# Mutating a minibinder against the RimM PRC barrel domain

We start with a 64-residue minibinder, three helices with a long loop after the first, sitting against the PRC barrel domain of ribosome maturation factor RimM from Bifidobacterium longum.

The target: ADEWYPKDLIGLEARLVEGNGLGLPAGQVVGKVVDVVDSPAQSLLKIRLTEPVVTGQNSKGEDVVEKTALVPFVEALVPDIDLEEQYLTLDPPGGL

The starting binder: MEREREREERNRKHKKIKLGKQTVEAAIEAALALAKKNGNDSLLREFLSFLFLLRAFFKKKKKK

Predicted structure:
Amino acid sequence: ADEWYPKDLIGLEARLVEGNGLGLPAGQVVGKVVDVVDSPAQSLLKIRLTEPVVTGQNSKGEDVVEKTALVPFVEALVPDIDLEEQYLTLDPPGGL
Amino acid sequence: MEREREREERNRKHKKIKLGKQTVEAAIEAALALAKKNGNDSLLREFLSFLFLLRAFFKKKKKK
Repeated sequence: ADEWYPKDLIGLEARLVEGNGLGLPAGQVVGKVVDVVDSPAQSLLKIRLTEPVVTGQNSKGEDVVEKTALVPFVEALVPDIDLEEQYLTLDPPGGL
Repeated sequence: MEREREREERNRKHKKIKLGKQTVEAAIEAALALAKKNGNDSLLREFLSFLFLLRAFFKKKKKK
């Protein structure tokens, strides 16, 4: 199936894909889905991160930290969704 | 008797979203276009967080 209800996605744990081709530790938790941004062009998952991410610095040189991330809802980035175990997987793109 | 706003809200809550088949690069471009079209810096910043998240995991892998 390639269609999902937002209510079923919200609350899922976000994990790195198992057996990823990059050799990253399988199943590492990166966050939890807290919202779905619905768009005709590209739906996005909003994920609350377990470790906030520094995305830059403000004009005072202070780190700008984001606690959430928007992940495009595409098979290449989200290969697995498991509603029984309550998680989905993220597959980092190769060559980054 | 049915209000259009209530029907739209009910449809939105029961509507499935589709898992896309496009490449990561195409998905990134579409998400950026969405953020720019809406003029919403918050969406852009949160999307940037995703890209930095990927970079952070890449650094951890590289050290192994």

The binder's loop runs beside the target's N-terminus and forms backbone hydrogen bonds with target Trp4, Phe73 and Glu75. Its second helix leans on target Ser39, Gln42 and Pro72, and its third lies along the strand around target Leu70, ending in a hydrophobic patch.

None of these binders has been made or tested, so every structure and binding effect is a prediction. Each candidate is built on the running best and compared with it.

## p.His14Glu/p.Phe52Asn/p.Phe57Leu

Our first candidate ranks about the same as the start, which we keep. In the first helix, Glu14 only grazes target Tyr5, as histidine does. In the third, Asn52 gives up target Thr55 but hydrogen-bonds to the target's Val54 backbone, while Leu57 trades target Leu16 and Val30 for Leu22 and Leu24. These exchanges may simply balance.

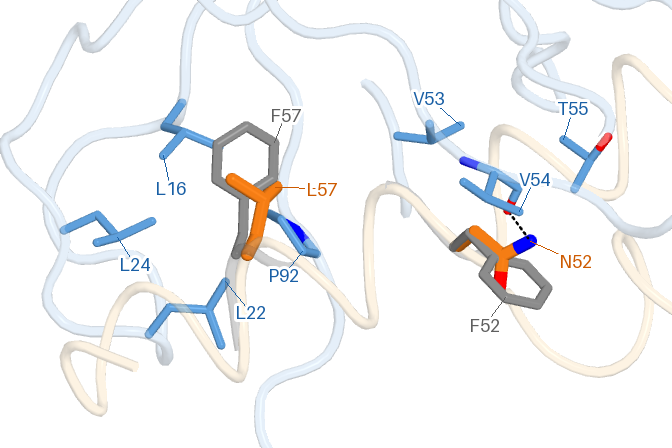
Here are p.Phe57Leu and p.Phe52Asn near target Leu22, Leu24 and Val53, with old side chains gray, new ones orange and target residues blue. Each close-up shows one of several predicted models, with close polar atoms joined by dashes; the discussion ignores those that don't recur across predictions.

## p.Lys16Tyr/p.Lys18His/p.Gly20Trp

This loop candidate ranks far worse, and no reliable binding mode emerges. We lose the lysines that lie against the target's N-terminus, including acidic Glu3, and the glycine whose backbone bonds to target Phe73 and Glu75. Tryptophan may not fit there, but we cannot separate the three mutations.

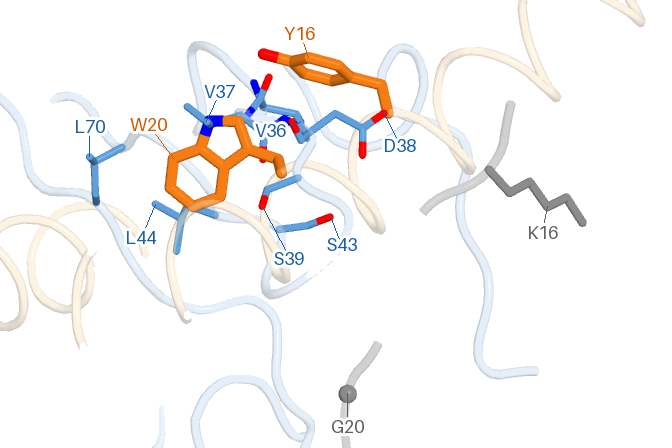
Overlaid on the earlier pose, p.Gly20Trp and p.Lys16Tyr appear with target Val36 to Ser39.

## p.Leu54Phe

Enlarging this third-helix residue leaves the ranking essentially unchanged. Leucine touches target Pro92, Pro93 and Leu96; phenylalanine keeps Pro92 and reaches Leu22 and Leu90 instead. Apparently either hydrophobic shape serves.

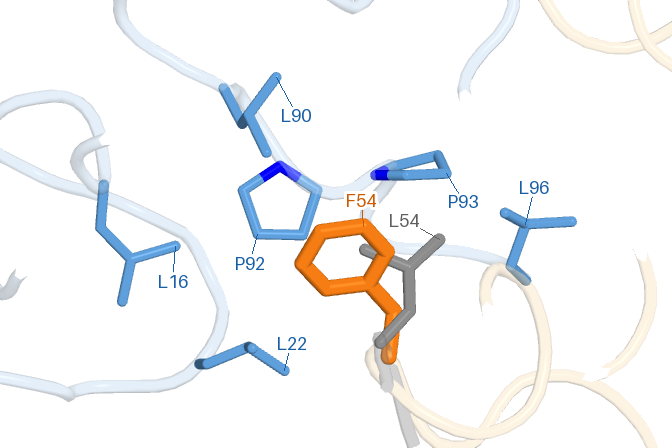
This is p.Leu54Phe among target Leu22, Leu90, Pro92 and Pro93.

## p.Leu19Glu/p.Phe52Leu/p.Phe58Leu

Again, predicted affinity holds about level. Despite its charge, Glu19 keeps leucine's contacts with target Phe73 to Glu75 and the backbone bond to target Asp2. Leu52 retains the ring's partners, and Leu58 keeps target Leu22 while releasing Leu96. Neither ring looks essential.

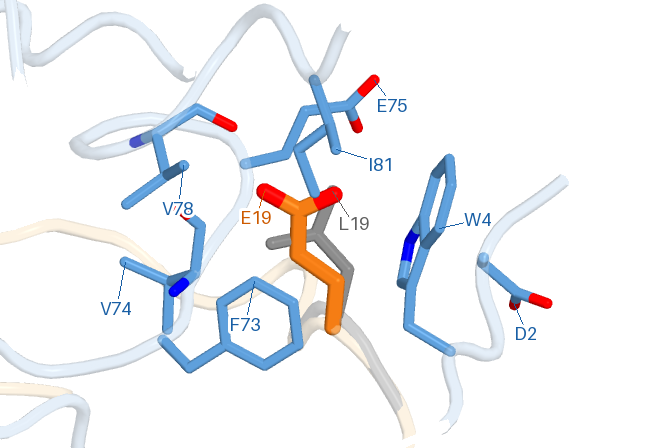
We see p.Leu19Glu beside target Asp2, Phe73, Val74 and Glu75.

## p.Lys16Leu/p.Ile17Thr/p.Glu46Lys

With these mutations the design ranks far lower and cannot be placed with confidence. Besides losing Lys16, we put a smaller, polar residue where Ile17 nestles against target Leu9 and Phe73. We also reverse the charge of binder Glu46, the salt-bridge partner of target Lys46. Repulsion is plausible, though any of the three could contribute.

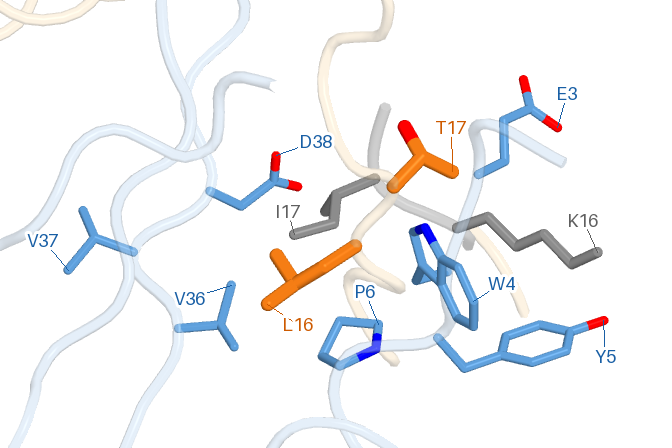
Overlaid on the earlier pose, p.Lys16Leu and p.Ile17Thr appear with target Glu3 to Pro6.

## p.Phe57Ile

This candidate ranks level with the running best. Isoleucine gives up the ring's contacts with target Leu16 and Val30 and merely brushes Leu22, suggesting that those contacts add little.

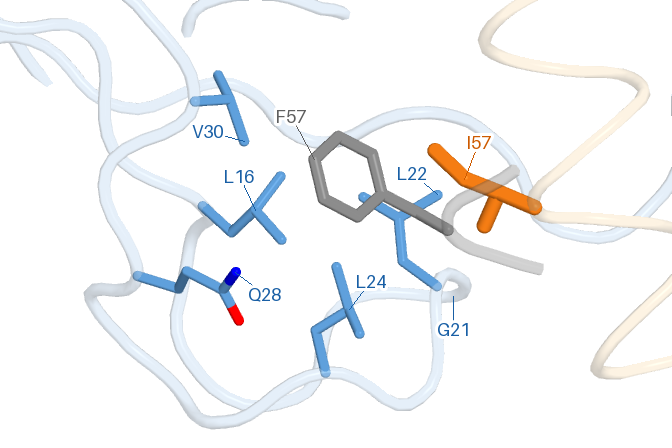
This view shows p.Phe57Ile with target Leu16, Leu22 and Val30.

## p.Leu19Ile

The ranking hardly moves, so the starting design remains our running best. Isoleucine preserves this loop position's contacts and adds packing against target Asp2 and Trp4. Extra contacts, then, need not raise predicted affinity.

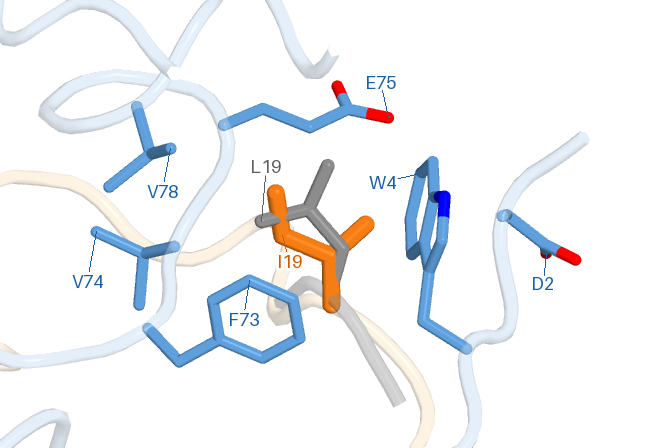
Here p.Leu19Ile sits with target Asp2, Trp4 and Phe73.

## p.Leu34Phe/p.Ser42Gln/p.Phe57Leu

Predicted affinity increases greatly, and we carry all three mutations forward in a new running best. In the second helix, Phe34 extends leucine's contact with target Ser39 to Pro40, whose ring offers a good surface for an aromatic side chain. Position 42 has no lasting target contact before or after. Leu57 moves from target Leu16 and Val30 to Leu24 and Pro92, and binder Lys18 gains a salt bridge to target Glu3.

Since Leu57 also appears in our neutral first candidate, Phe34 is a tempting explanation, but nothing isolates it.

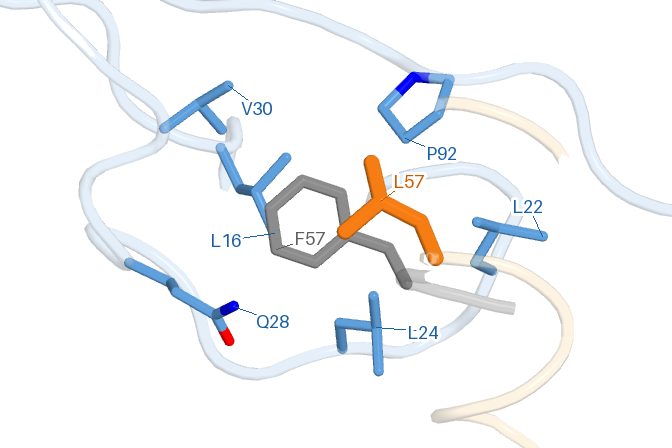
We see p.Phe57Leu among target Leu16, Leu24, Val30 and Pro92.

## p.Ile17Ala/p.Leu19Glu/p.Lys21Pro

This candidate ranks lower, and its loop slips along the target. Ala17 abandons target Trp4 and Leu9 and forms the backbone bonds to Phe73 and Glu75 normally made by binder Gly20. Glu19 only skims target Ala76, and Pro21 cannot replace lysine's salt bridge to target Glu75. Glu19 is tolerated in an earlier combination, so suspicion falls on the other two.

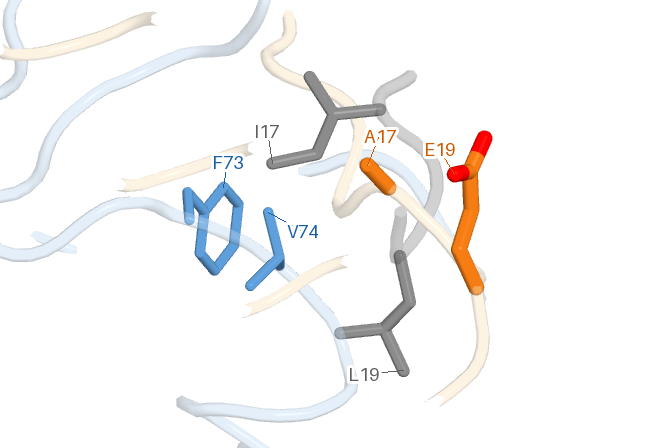
With the old binder overlaid on the new pose, p.Ile17Ala and p.Leu19Glu appear beside target Phe73 and Val74.

## p.Gln22Leu/p.Ala27Val/p.Leu43Met

Here predicted affinity decreases sharply. Binder Leu22 cannot make glutamine's hydrogen bond to target Gln42. In the second helix, Val27 still touches target Pro72 and Val74 but loses alanine's backbone bond to Gln42. Met43 settles against target Leu70, so the lost polar contacts seem the likelier cost.

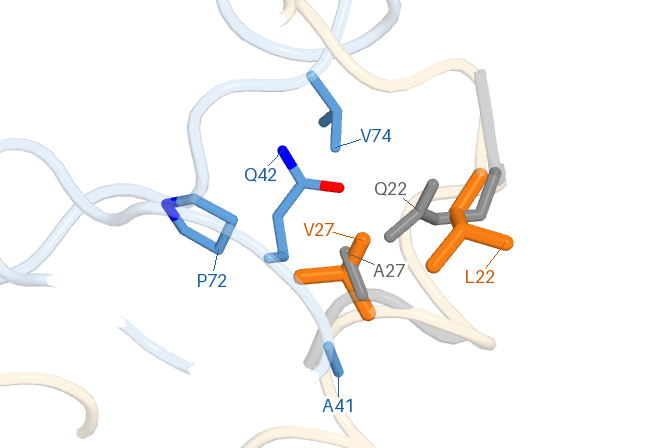
Here are p.Ala27Val and p.Gln22Leu near target Gln42, Pro72 and Val74.

## p.Gln22Asp/p.Ala27His/p.Glu46Asp

This set ranks far worse than the running best. Asp22 loses steady contact with the target, while His27 hydrogen-bonds to target Gln42 but leaves Pro72. Asp46 keeps the salt bridge to target Lys46, yet its shorter side chain puts negative charge near target Glu66. Repulsion and lost packing may both matter.

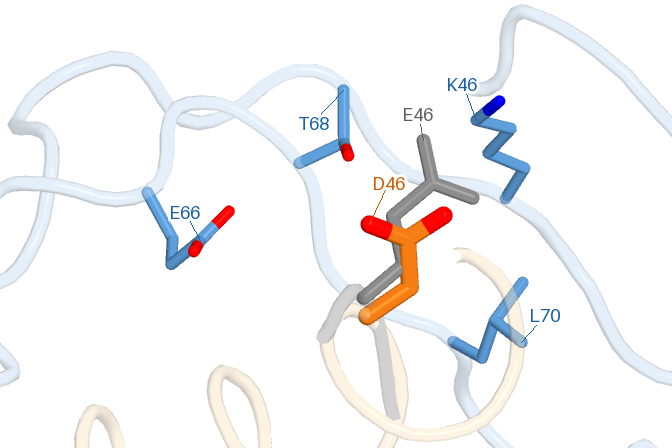
This is p.Glu46Asp with target Lys46, Glu66, Thr68 and Leu70.

## p.Phe47Tyr

One added hydroxyl in the third helix, and the design ranks far lower. Phenylalanine rests against target Leu70 and Pro72; tyrosine retains only Pro72, and the neighboring binder Glu46 loses some packing too. Presumably this snug, nonpolar site has no room or partner for a hydroxyl.

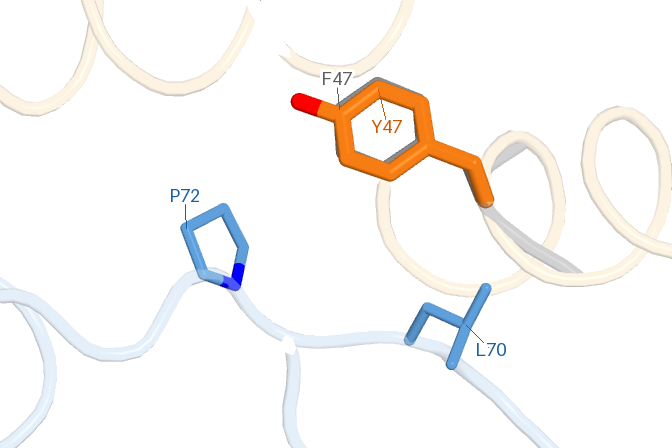
We see p.Phe47Tyr beside target Leu70 and Pro72.

## p.Leu43Phe

This candidate ranks higher, so Phe43 stays in the new running best. Leucine only just reaches target Val37 and Leu70, whereas phenylalanine packs against both and against Leu44. Binder Phe47 now meets target Leu44 as well. The larger ring probably fills out a loose hydrophobic cluster, and we can credit this mutation alone.

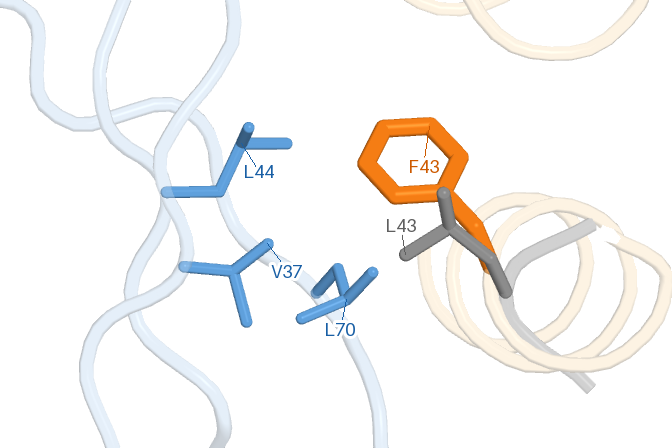
Here p.Leu43Phe sits among target Val37, Leu44 and Leu70.

## p.Lys16Leu/p.Phe52Ala/p.Leu53Ile

These mutations bring a large decrease in predicted affinity. Leu16 keeps lysine's contacts with target Glu3 to Tyr5, Ala52 still touches target Thr55, and Ile53 exchanges target Val30 for Leu49. Such modest changes hardly explain the drop. We do lose positive charge near target Glu3, along with its salt bridge to binder Lys18.

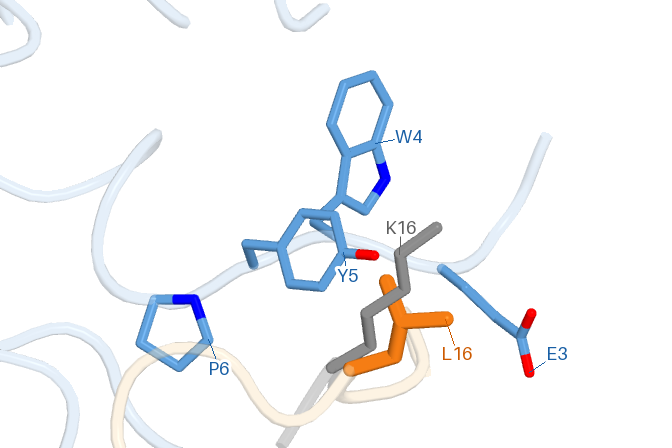
This view shows p.Lys16Leu with target Glu3, Trp4 and Tyr5.

## p.Lys16Phe/p.Lys21Arg/p.Phe50Leu

The resulting design ranks much worse. Phe16 loses target Trp4, and Arg21, though still positive, fails to keep the salt bridge to target Glu75. In the third helix, Phe50 spans target Leu70, Val71, Pro72 and Leu77, whereas leucine only grazes Ala69 and Val71. That lost packing is a likely contributor.

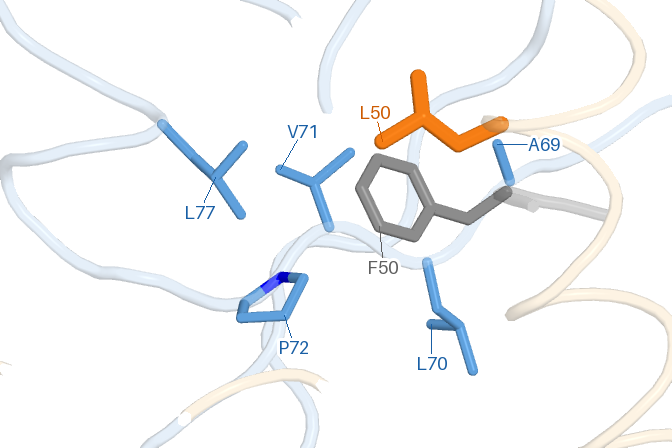
We see p.Phe50Leu beside target Ala69 to Pro72 and Leu77.

## p.Lys15Val/p.Lys18Asp/p.Leu53Glu

Predicted affinity decreases steeply with this combination. Val15, like lysine, touches the target's N-terminus only lightly. Asp18 replaces a salt bridge to target Glu3 with a like-charge encounter, and Glu53 loses target Val30 while bringing charge against target Val53. Both acids look poorly matched to their surroundings.

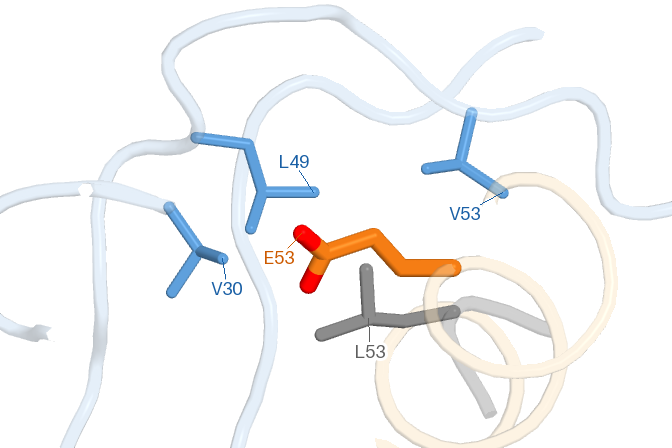
This is p.Leu53Glu with target Val30, Leu49 and Val53.

## p.Gly20Ile

On its own, this mutation ranks far lower, with no dependable placement on the target. Glycine allows backbone angles that branched isoleucine resists, and the loop may need them to bond with target Phe73 and Glu75. Crowding is also possible; either reading fits the earlier tryptophan candidate.

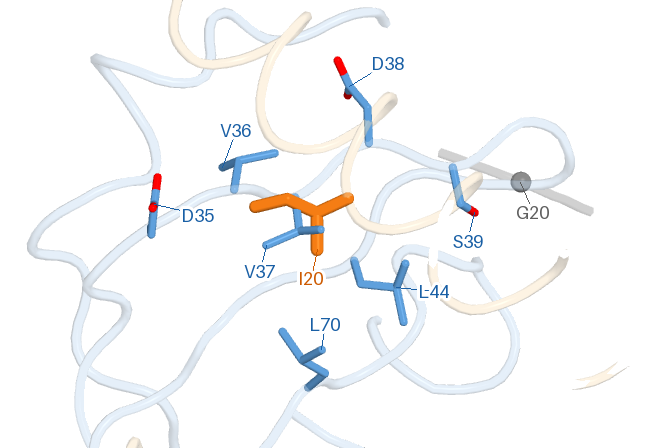
Overlaid on the earlier pose, p.Gly20Ile appears with target Asp35 to Ser39, Leu44 and Leu70.

## p.Leu57Met

With methionine, the design ranks worse. It keeps target Pro92 but exchanges Leu24 for Leu16, while binder Leu53 loses target Val30 and binder Lys18 loses its salt bridge. Given the earlier tolerance at position 57, these contacts offer no clear explanation.

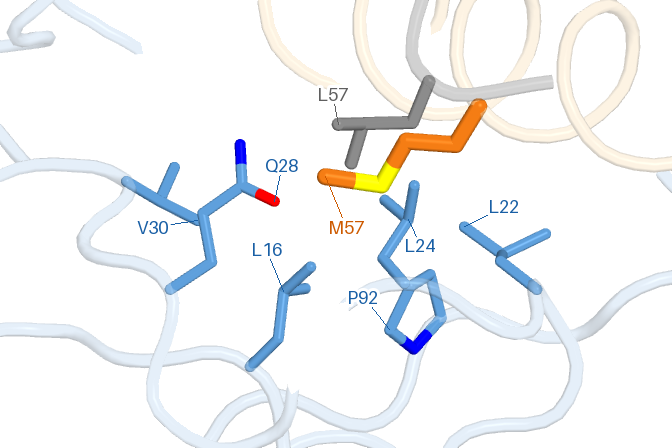
Here p.Leu57Met lies among target Leu16, Leu24 and Pro92.

## p.Lys16His/p.Phe34Leu/p.Lys60Tyr

This candidate ranks far below the running best. His16 keeps lysine's partners and adds a hydrogen bond to target Tyr5, but is probably mostly uncharged. Leu34 loses target Pro40 and only brushes Ser39 and Gln42. Near the third helix's end, Tyr60 forfeits lysine's salt bridge to target Glu51. The result fits a role for Phe34 without proving one.

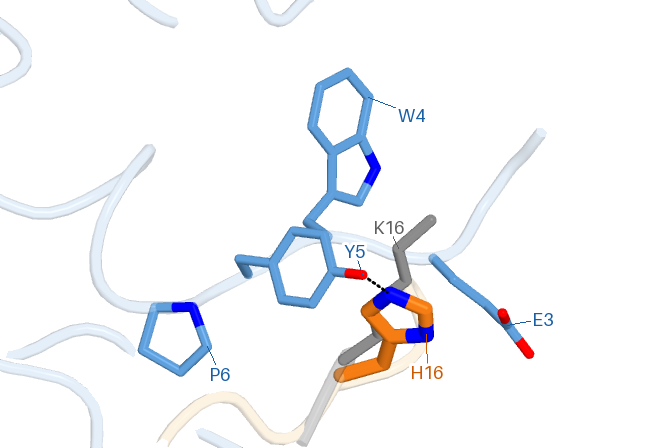
We see p.Lys16His beside target Glu3, Trp4 and Tyr5.

## The overall best and what the target wants

The overall best carries p.Leu34Phe/p.Ser42Gln/p.Leu43Phe/p.Phe57Leu. It ranks far higher than the start, with a confidently predicted interface.

Its sequence: MEREREREERNRKHKKIKLGKQTVEAAIEAALAFAKKNGNDQFLREFLSFLFLLRALFKKKKKK

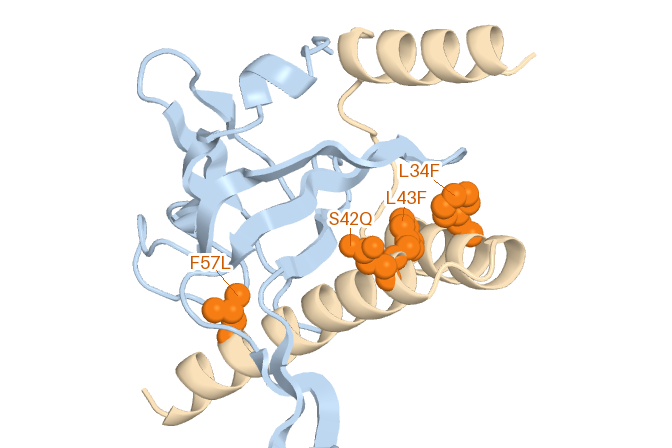
The whole final complex shows the target pale blue, the binder pale orange and the side chains that differ from the start as orange spheres.

The predictions favor a phenylalanine cluster at binder positions 43, 47 and 50, covering target Val37, Leu44 and Leu70 to Pro72. Single mutations support the first two; the evidence for Phe50, and for Phe34 against target Pro40, comes from combinations.

In the loop, they favor Gly20 for its backbone bonds, hydrophobic Ile17 against target Leu9 and Phe73, and lysines at 16, 18 and 21 near acidic target Glu3 and Glu75. Every candidate replacing Lys16 ranks far worse, though always with other mutations present. Combinations also point to keeping binder Gln22 and small Ala27 beside target Gln42, Glu46 opposite target Lys46, Lys60 opposite target Glu51, and Leu53 against the target's valines.

Binder positions 19, 52, 54 and 58 look more forgiving, and at 57 leucine is preferred to methionine. Above all, the predictions argue against bulk at 20, a hydroxyl on the ring at 47, and charges that face their own kind on the target.